Mutating a minibinder against bacterial molybdopterin adenylyltransferase

Target sequence: MRVAILTLSRRVARGIREDVGGDAVAQRVRREGMEVVERRVIGDDDKILAWHLVRLSDHPKVDLILTTGGTGLSVHDVTPEATLSVLEKRLSAMEWVMFQAGLQKTPHAMLSRAVAGSRNKTLIINLPGSPKGAIENLEAVLPAIPHAIRVLQAQQVQDDEHRAPQPEQQKDKS

Starting binder: DDDELYEFLSEIADVLDDVFENGGSLEEFKKKMKKVYKKHPKDNELYKKILLKTLAFVKERLQ

Co-folded model of the target and the binder:
Amino acid sequence: MRVAILTLSRRVARGIREDVGGDAVAQRVRREGMEVVERRVIGDDDKILAWHLVRLSDHPKVDLILTTGGTGLSVHDVTPEATLSVLEKRLSAMEWVMFQAGLQKTPHAMLSRAVAGSRNKTLIINLPGSPKGAIENLEAVLPAIPHAIRVLQAQQVQDDEHRAPQPEQQKDKS
Amino acid sequence: DDDELYEFLSEIADVLDDVFENGGSLEEFKKKMKKVYKKHPKDNELYKKILLKTLAFVKERLQ
Repeated sequence: MRVAILTLSRRVARGIREDVGGDAVAQRVRREGMEVVERRVIGDDDKILAWHLVRLSDHPKVDLILTTGGTGLSVHDVTPEATLSVLEKRLSAMEWVMFQAGLQKTPHAMLSRAVAGSRNKTLIINLPGSPKGAIENLEAVLPAIPHAIRVLQAQQVQDDEHRAPQPEQQKDKS
Repeated sequence: DDDELYEFLSEIADVLDDVFENGGSLEEFKKKMKKVYKKHPKDNELYKKILLKTLAFVKERLQ
């Protein structure tokens, strides 16, 4: 399983601060036996972030993109908007699980705007910028990640007329 | 082939981040992109399309 880690931080990008959040995430995924194939720091530009998300999700070597930072309420927190602009499917339940894990630790978890979803065969998950918050959120959803990626990899991409039959329709009676 | 495309896109990403984080110009971006393009097969139509699309993106952002 190949992982790209994107840190959203102006201060890290300018060399003013160390990327402790990205370091923690990298260490944690390596302990799961995942391969970190790219690490990159991006400032607070939503269009630049979206460009990276598209290139990494349109390439078959990246299974998982983890972002850290940029999910709060600051004018510089653009990660959710950039992510939403490129997602094909949103995983609201995964977002809920991360929210619940954060809420167990602090009421400030209510201020997170993190999203999770997929584009092509790639899973994309927003994590908090703090090392502790990032690890808590990641660990909460880790049990589902291998299965989600297997499902995405079993799909034929975009242009396949032999796509597996869909359920008759999305009926939400629950 | 997929490895080569990934490397090409990663090199473009490096130039993009360098120019945008350091307040670079479109001319500076073009200059650095010429070096990236010369490292890769010149007759590849996909790489040409990616370069043109990327130049349009950068031109819009540096207005």

The target is a bacterial molybdopterin adenylyltransferase, or possibly one domain of it. Its site combines a helical face (K47, I48, W51, H52, R55, D58), strand residues (R2, E38, R40, V41) and loop residues (V37, H59, P60). The 63-residue binder meets this surface with its first and third helices.

All effects on binding described here come from predicted structures, and neither the structures nor the outcomes are laboratory measurements. Each mutant is compared with the baseline, meaning the best design so far, and mutations always refer to the binder.

1. A13Y puts a large aromatic ring in helix 1, where the alanine rests against target W51 and R55. The mutant ranks far lower, and the starting design remains the baseline. No reliable binding arrangement is predicted, so there are no new contacts to inspect. A likely explanation is that the helix lies too close to the target here to admit a tyrosine.

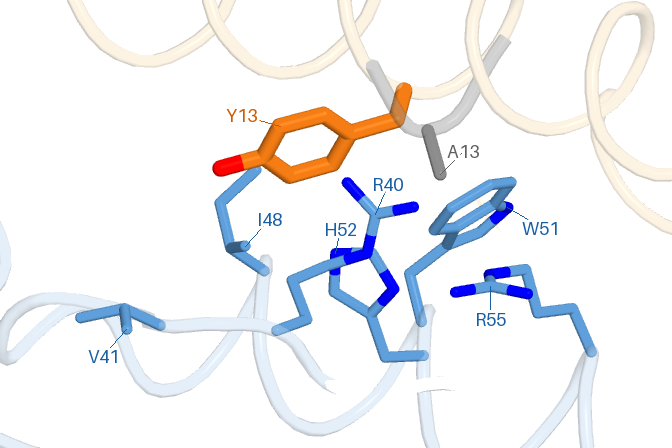
A13Y near target W51, H52 and R55, with the old side chain in gray, the new one in orange and target residues in blue. Dashes in these pictures mark polar contacts in a single prediction; some don't hold up in repeat predictions, and the text doesn't count them.

2. Y6I replaces a helix 1 tyrosine that hydrogen bonds to target E38. This ranks far lower and is dropped. The binder can no longer be placed with confidence. Isoleucine lacks the hydroxyl and branches right next to the backbone, but without a dependable structure the cause stays open.

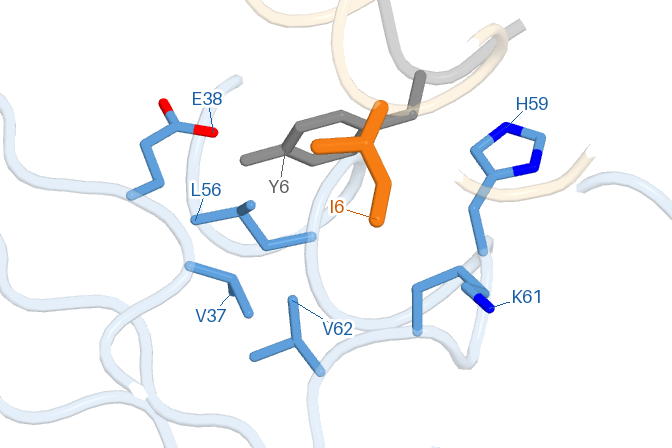
Y6I with target V37, E38, H59 and K61.

3. L9S swaps a helix 1 leucine lying against target R55 for a small polar residue. It ranks far higher and becomes the baseline. The serine keeps touching R55 and adds a hydrogen bond to it, which suggests that a hydroxyl suits this arginine better than a purely hydrocarbon neighbor does. Elsewhere, binder T54 now meets target W51, while binder D3 loses its packing with target K61 and binder E21 its bond to the target G43 backbone.

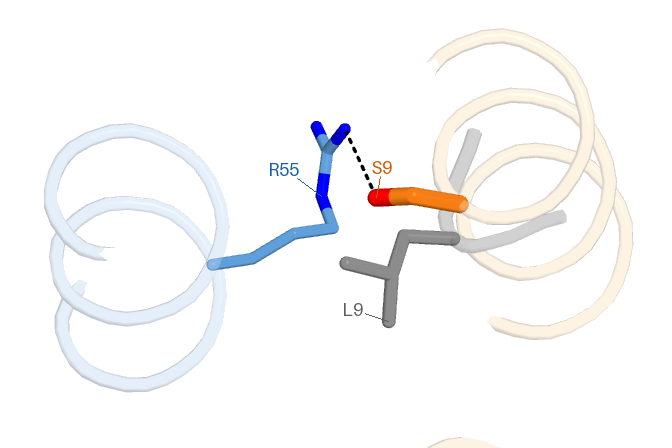
L9S beside target R55.

4. L5D and S9T change a leucine that only grazes target H59 and the serine bonded to target R55. The pair ranks lower, so neither is kept. The aspartate is just as marginal a contact, and the threonine touches R55 without a hydrogen bond. Losing that bond is a plausible cost, though the added charge at position 5 may also matter.

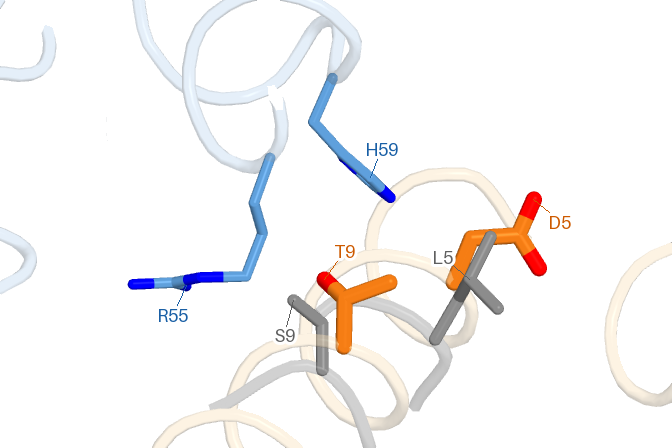
S9T and L5D with target R55 and H59.

5. D3I removes a salt bridge to target K61, while S9H replaces the serine bonded to target R55. The ranking is about the same, and the baseline stays. The isoleucine finds no stable partner, and binder D2 loses a backbone bond to target H59. The histidine reaches target W51, R55 and H59 and hydrogen bonds to H59. Position 9 may therefore care more about hydrogen bonding than about size, although the two mutations could be offsetting each other.

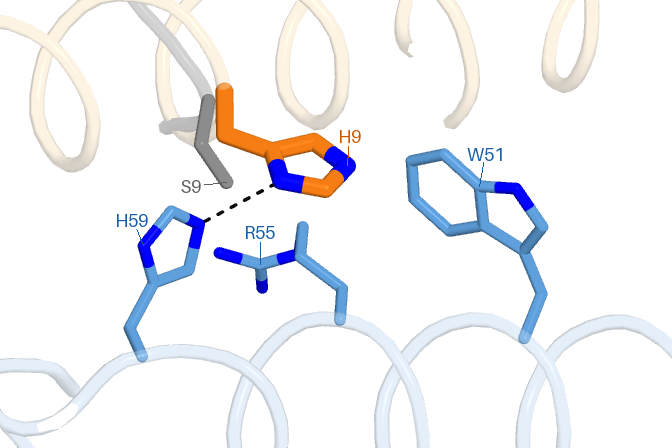
S9H among target W51, R55 and H59.

6. A13S and L16H add polarity at two helix 1 positions that lie against target W51, with the alanine also touching target R55. The result ranks far lower and is discarded. The prediction yields no trustworthy complex. Burying polar groups against a tryptophan may cost them their water without supplying new partners, but either mutation could be responsible.

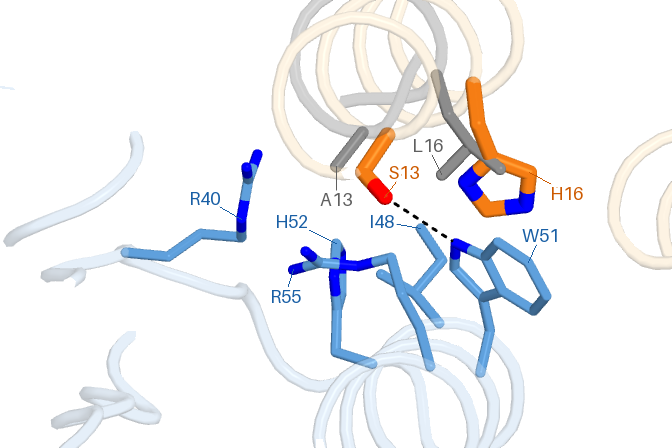
A13S and L16H near target I48, W51 and R55.

7. Y6L and L16V come next. The tyrosine bonds to target E38, bonds through its backbone to target H59 and leans on H59 and K61, while the leucine touches target W51. This mutant ranks higher, and both mutations join L9S in the baseline. L6 now sits against target V37, and V16 keeps the W51 contact, though binder I12 loses its own. Binder D3 and K53 gain salt bridges to target R2 and D58 respectively, and binder S10 bonds to target E38. The gain may come from a hydrophobic match at V37 or from this wider resettling, and neither mutation can take sole credit.

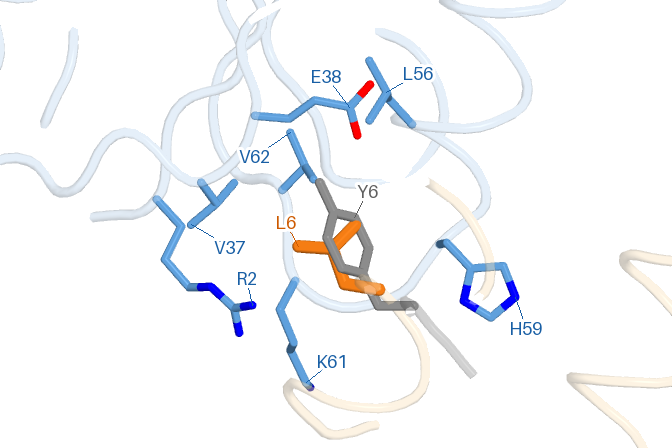
Y6L with target R2, V37, E38 and H59.

8. D17E lengthens an aspartate that forms a salt bridge with target R40 and a hydrogen bond with target H52. F57L, in helix 3, removes a ring that spans target K47, I48 and W51. Together they rank far lower and are rejected. The glutamate keeps both polar interactions, but the leucine reaches only W51. Binder S10 also switches from target E38 to R40, and binder K53 comes near the like charge of target R119. Reduced coverage at position 57 probably contributes, and the longer acid may nudge helix 1.

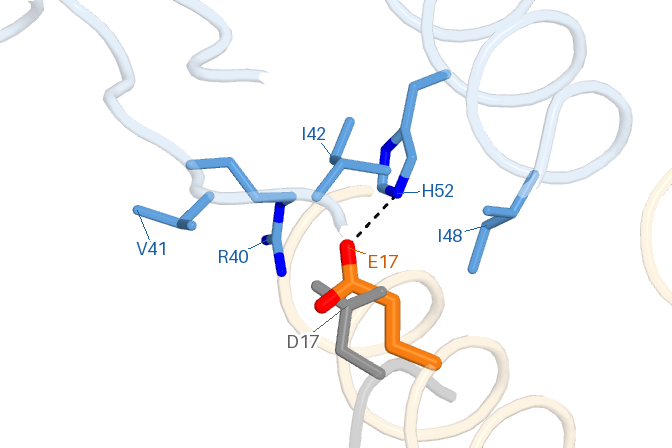
D17E with target R40, I48 and H52.

9. F57V alone changes the phenylalanine that covers target K47, I48 and W51. It ranks lower, leaving the baseline as it is. Valine holds on to W51 only, and binder R61 loses its salt bridge to target D45. New contacts from binder I12 to target W51 and binder F20 to target D45 evidently do not compensate. The short side chain seems unable to stretch across this patch.

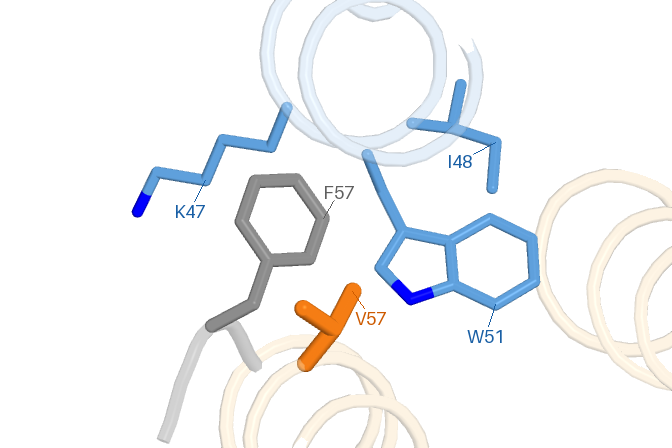
F57V facing target K47, I48 and W51.

10. A13L, F20S and F57Y alter the alanine against target W51 and R55, the phenylalanine on target I48, and the ring across target K47, I48 and W51. The triple mutant ranks far lower and is set aside. Its placement on the target is too uncertain to read contacts from. Crowding at position 13 would agree with A13Y, but the other two changes cannot be excluded.

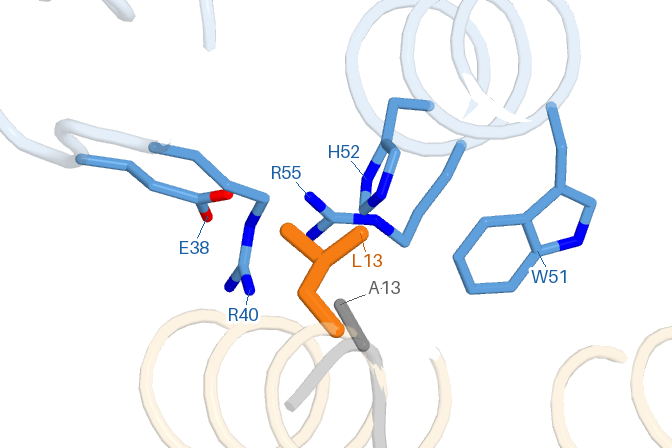
A13L, with the mutant laid onto the baseline's pose, near target R40, W51 and R55.

11. S9T, D14P and I50V affect, in order, a hydrogen bond to target R55, a salt bridge to target R40 and a helix 3 contact with target H59. This combination ranks far lower and goes no further. The threonine touches R55 without bonding, the proline hardly reaches R40, and the valine has no lasting contact. Binder A13 shifts from target W51 and R55 to R40, and binder T54 leaves W51. Proline lacks the backbone NH that a helix uses, so it is a natural suspect, but all three mutations remove an interaction.

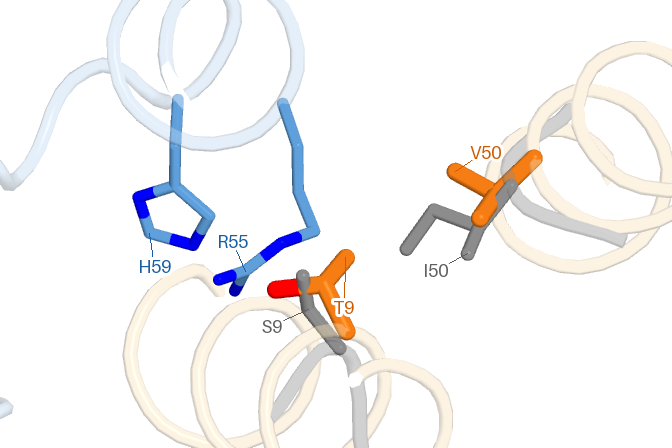
S9T and I50V with target R55 and H59.

12. D1S changes the first residue, which has no steady target partner, and S10E replaces a serine that bonds to target E38 and, through its backbone, to target R40. The mutant ranks lower and is not kept. Position 1 stays out of the interface. E10 retains the backbone bond but presses against E38, so repulsion between the two acids is the likeliest explanation.

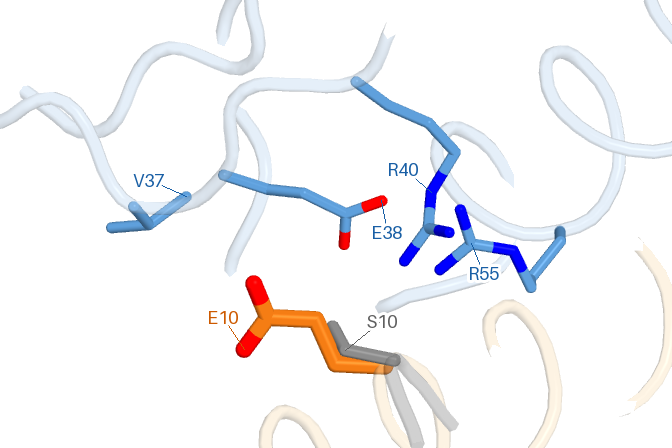
S10E near target V37, E38 and R40.

13. L46W, K53V and F57K all fall in helix 3. The leucine touches target H59, the lysine pairs with target D58, and the phenylalanine covers target K47, I48 and W51. They rank far lower, and the baseline holds. W46 merely brushes target D58, V53 just skims W51, and K57 contacts W51 alone. The lost salt bridge and the thinner packing probably add up.

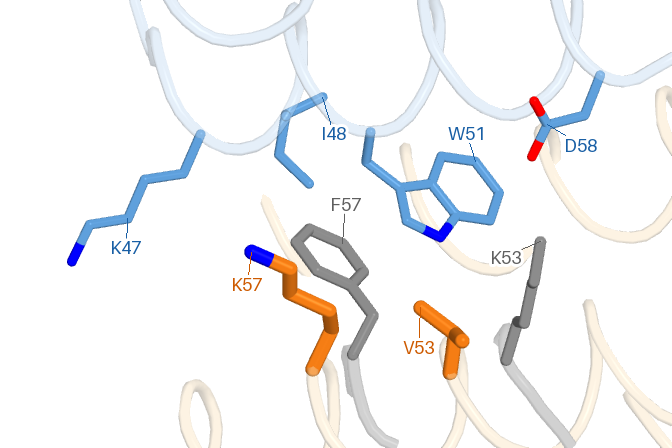
F57K and K53V with target K47, I48, W51 and D58.

14. L6I, V16L and I50L are conservative swaps at residues touching target V37, W51 and H59 respectively. The set ranks lower and is dropped. I6 contacts target R2 and V37, L16 stays on W51, and L50 moves to target R55. Several interactions appear elsewhere, including a salt bridge from binder D2 to target K61, so the contacts do not explain the decline. Isoleucine at position 6 also fares poorly in mutant 2, which hints that its shape is unsuitable.

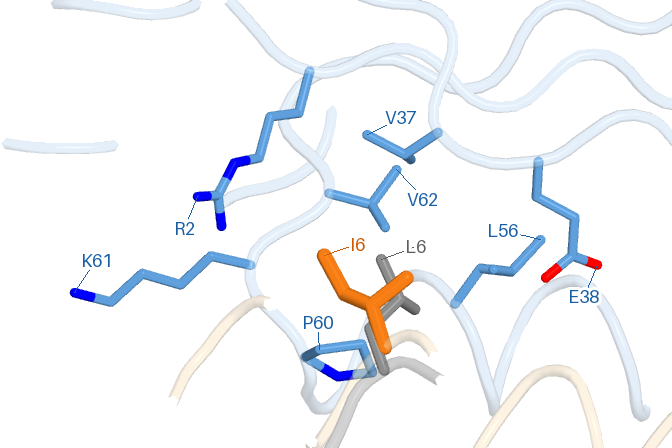
L6I among target R2, V37, E38 and P60.

15. D1S, L6P and D17E change the free first residue, the leucine on target V37 and the aspartate held by target R40 and H52. The ranking is lower, so none carries forward. S1 remains free, P6 lies against target P60, and E17 keeps the H52 bond but loses the R40 salt bridge. Binder D3 parts from target R2, and binder S10 trades target E38 for R40. Proline may distort the start of the helix, and glutamate may fit less well than aspartate, but the effects are not separated.

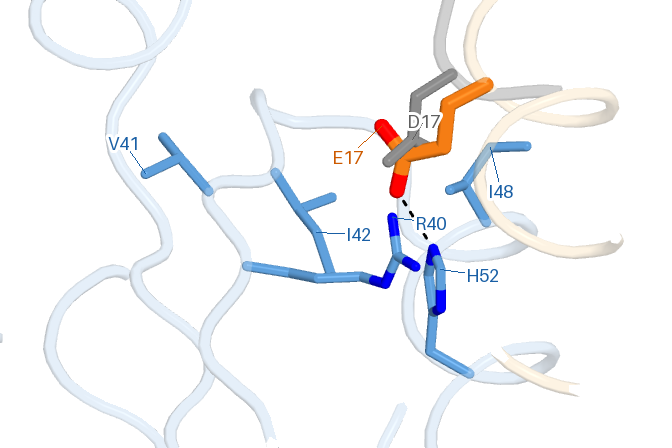
D17E beside target R40, V41 and H52.

16. D3E lengthens the acid that forms a salt bridge with target R2. The mutant ranks about level with the baseline, which keeps D3. The glutamate makes no consistent target contact, suggesting that this salt bridge at the edge of the site is worth little, as is common for charges exposed to water.

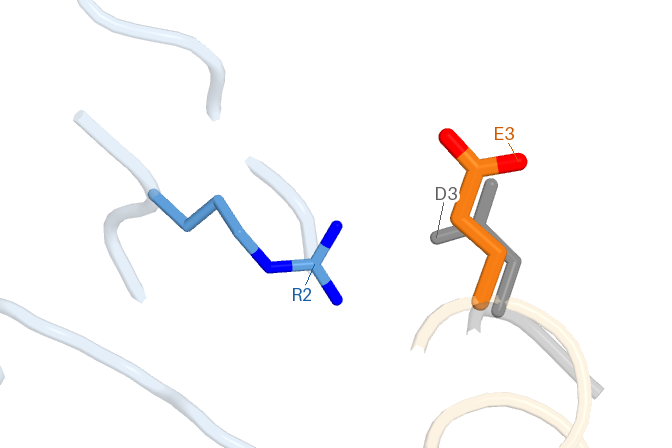
D3E with target R2.

17. L5M, S10I and R61E replace a leucine against target H59 and P60, the serine bonded to target E38 and R40, and a helix 3 arginine that pairs with target D45 and touches target K47. The mutant ranks higher, and all three enter the baseline. M5 rests on P60, I10 on E38 and E61 on K47. Binder S9 adds a backbone bond to target R55 and binder I12 returns to target W51, while binder D3 loses its bridge to target R2. Better packing along helix 1 may outweigh the lost polar links, and an acid may suit the neighborhood of K47, but no single mutation is isolated.

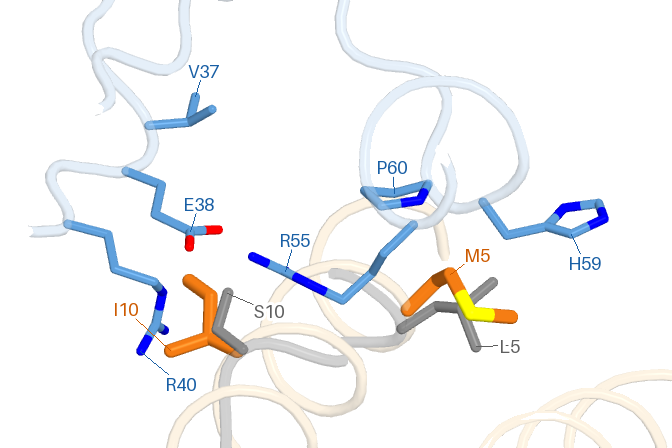
S10I and L5M with target E38, R40, H59 and P60.

18. E21Q removes the charge from a helix 1 residue that only just reaches target V41. The ranking is essentially unchanged, and E21 stays. The glutamine hydrogen bonds to the V41 backbone, but an exposed bond like this may do little more than replace one with water.

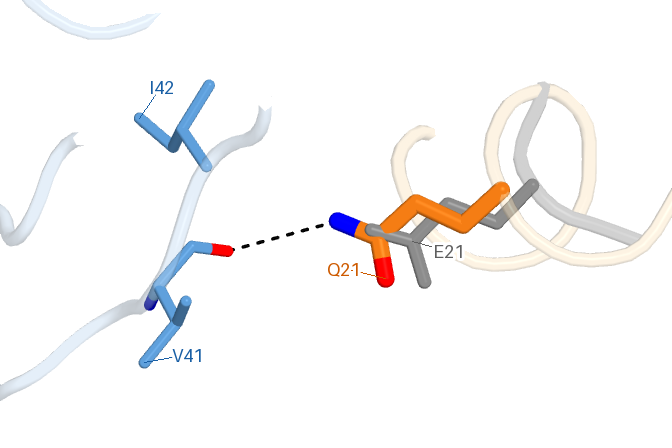
E21Q next to target V41 and I42.

19. F57V is tried on the current baseline, where the ring still spans target K47, I48 and W51. It ranks lower, so the phenylalanine is retained. Valine again reaches only W51, and binder T54 loses its contact there. Binder E61 exchanges packing with target K47 for a salt bridge, but also approaches the like charge of target D45. Seeing a decline with either arginine or glutamate at binder position 61 points to the missing ring as the common cause.

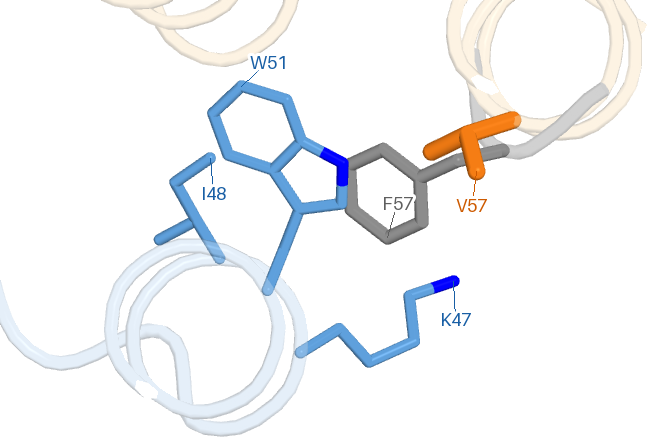
F57V alongside target K47, I48 and W51.

The best design overall is mutant 17, which carries L5M, Y6L, L9S, S10I, L16V and R61E. It ranks far higher than the starting design, and its interface is predicted with confidence.

Final binder: DDDEMLEFSIEIADVVDDVFENGGSLEEFKKKMKKVYKKHPKDNELYKKILLKTLAFVKEELQ

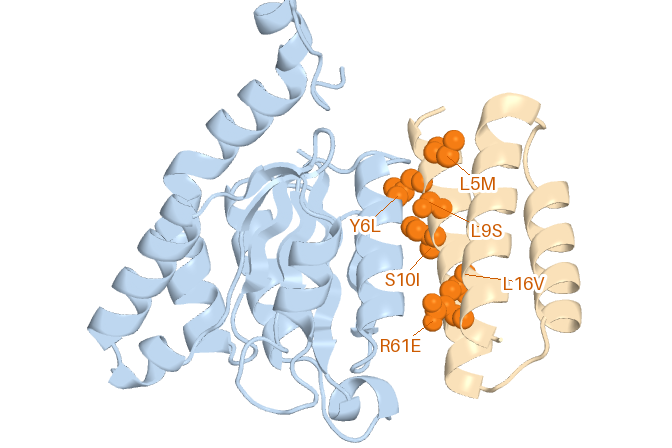
The whole final complex, with the target in pale blue, the binder in pale orange and the side chains that differ from the start as orange spheres.

For this target, the predictions favor a hydrophobic cover over W51 and I48, supplied by binder I12, V16, F20, T54 and F57. Phenylalanine is the preferred residue at 57, where it reaches target K47, I48 and W51 together. Position 13, close against target R55, does best as alanine: every mutant that changes it loses a reliable pose, although only tyrosine is tested alone.

Around that core, they favor a hydrogen-bonding side chain at binder position 9, where serine facing target R55 gives the clearest single gain. The best design also keeps aspartates at 14 and 17 for target R40, with D17 bonding to target H52 as well. It places methionine at 5, leucine at 6 and isoleucine at 10 against target P60, V37 and E38, and sets binder L46 and I50 against target H59. Support for these choices beyond position 9 comes from combined mutations and is less certain.

The predictions argue against bulk at binder position 13, isoleucine at 6 and a small side chain at 57. More tentatively, they disfavor polar residues at 13 and 16, threonine at 9, proline in helix 1 and an acid facing target E38. Polar links at the rim, such as those from binder positions 3 and 21, make little difference to predicted binding.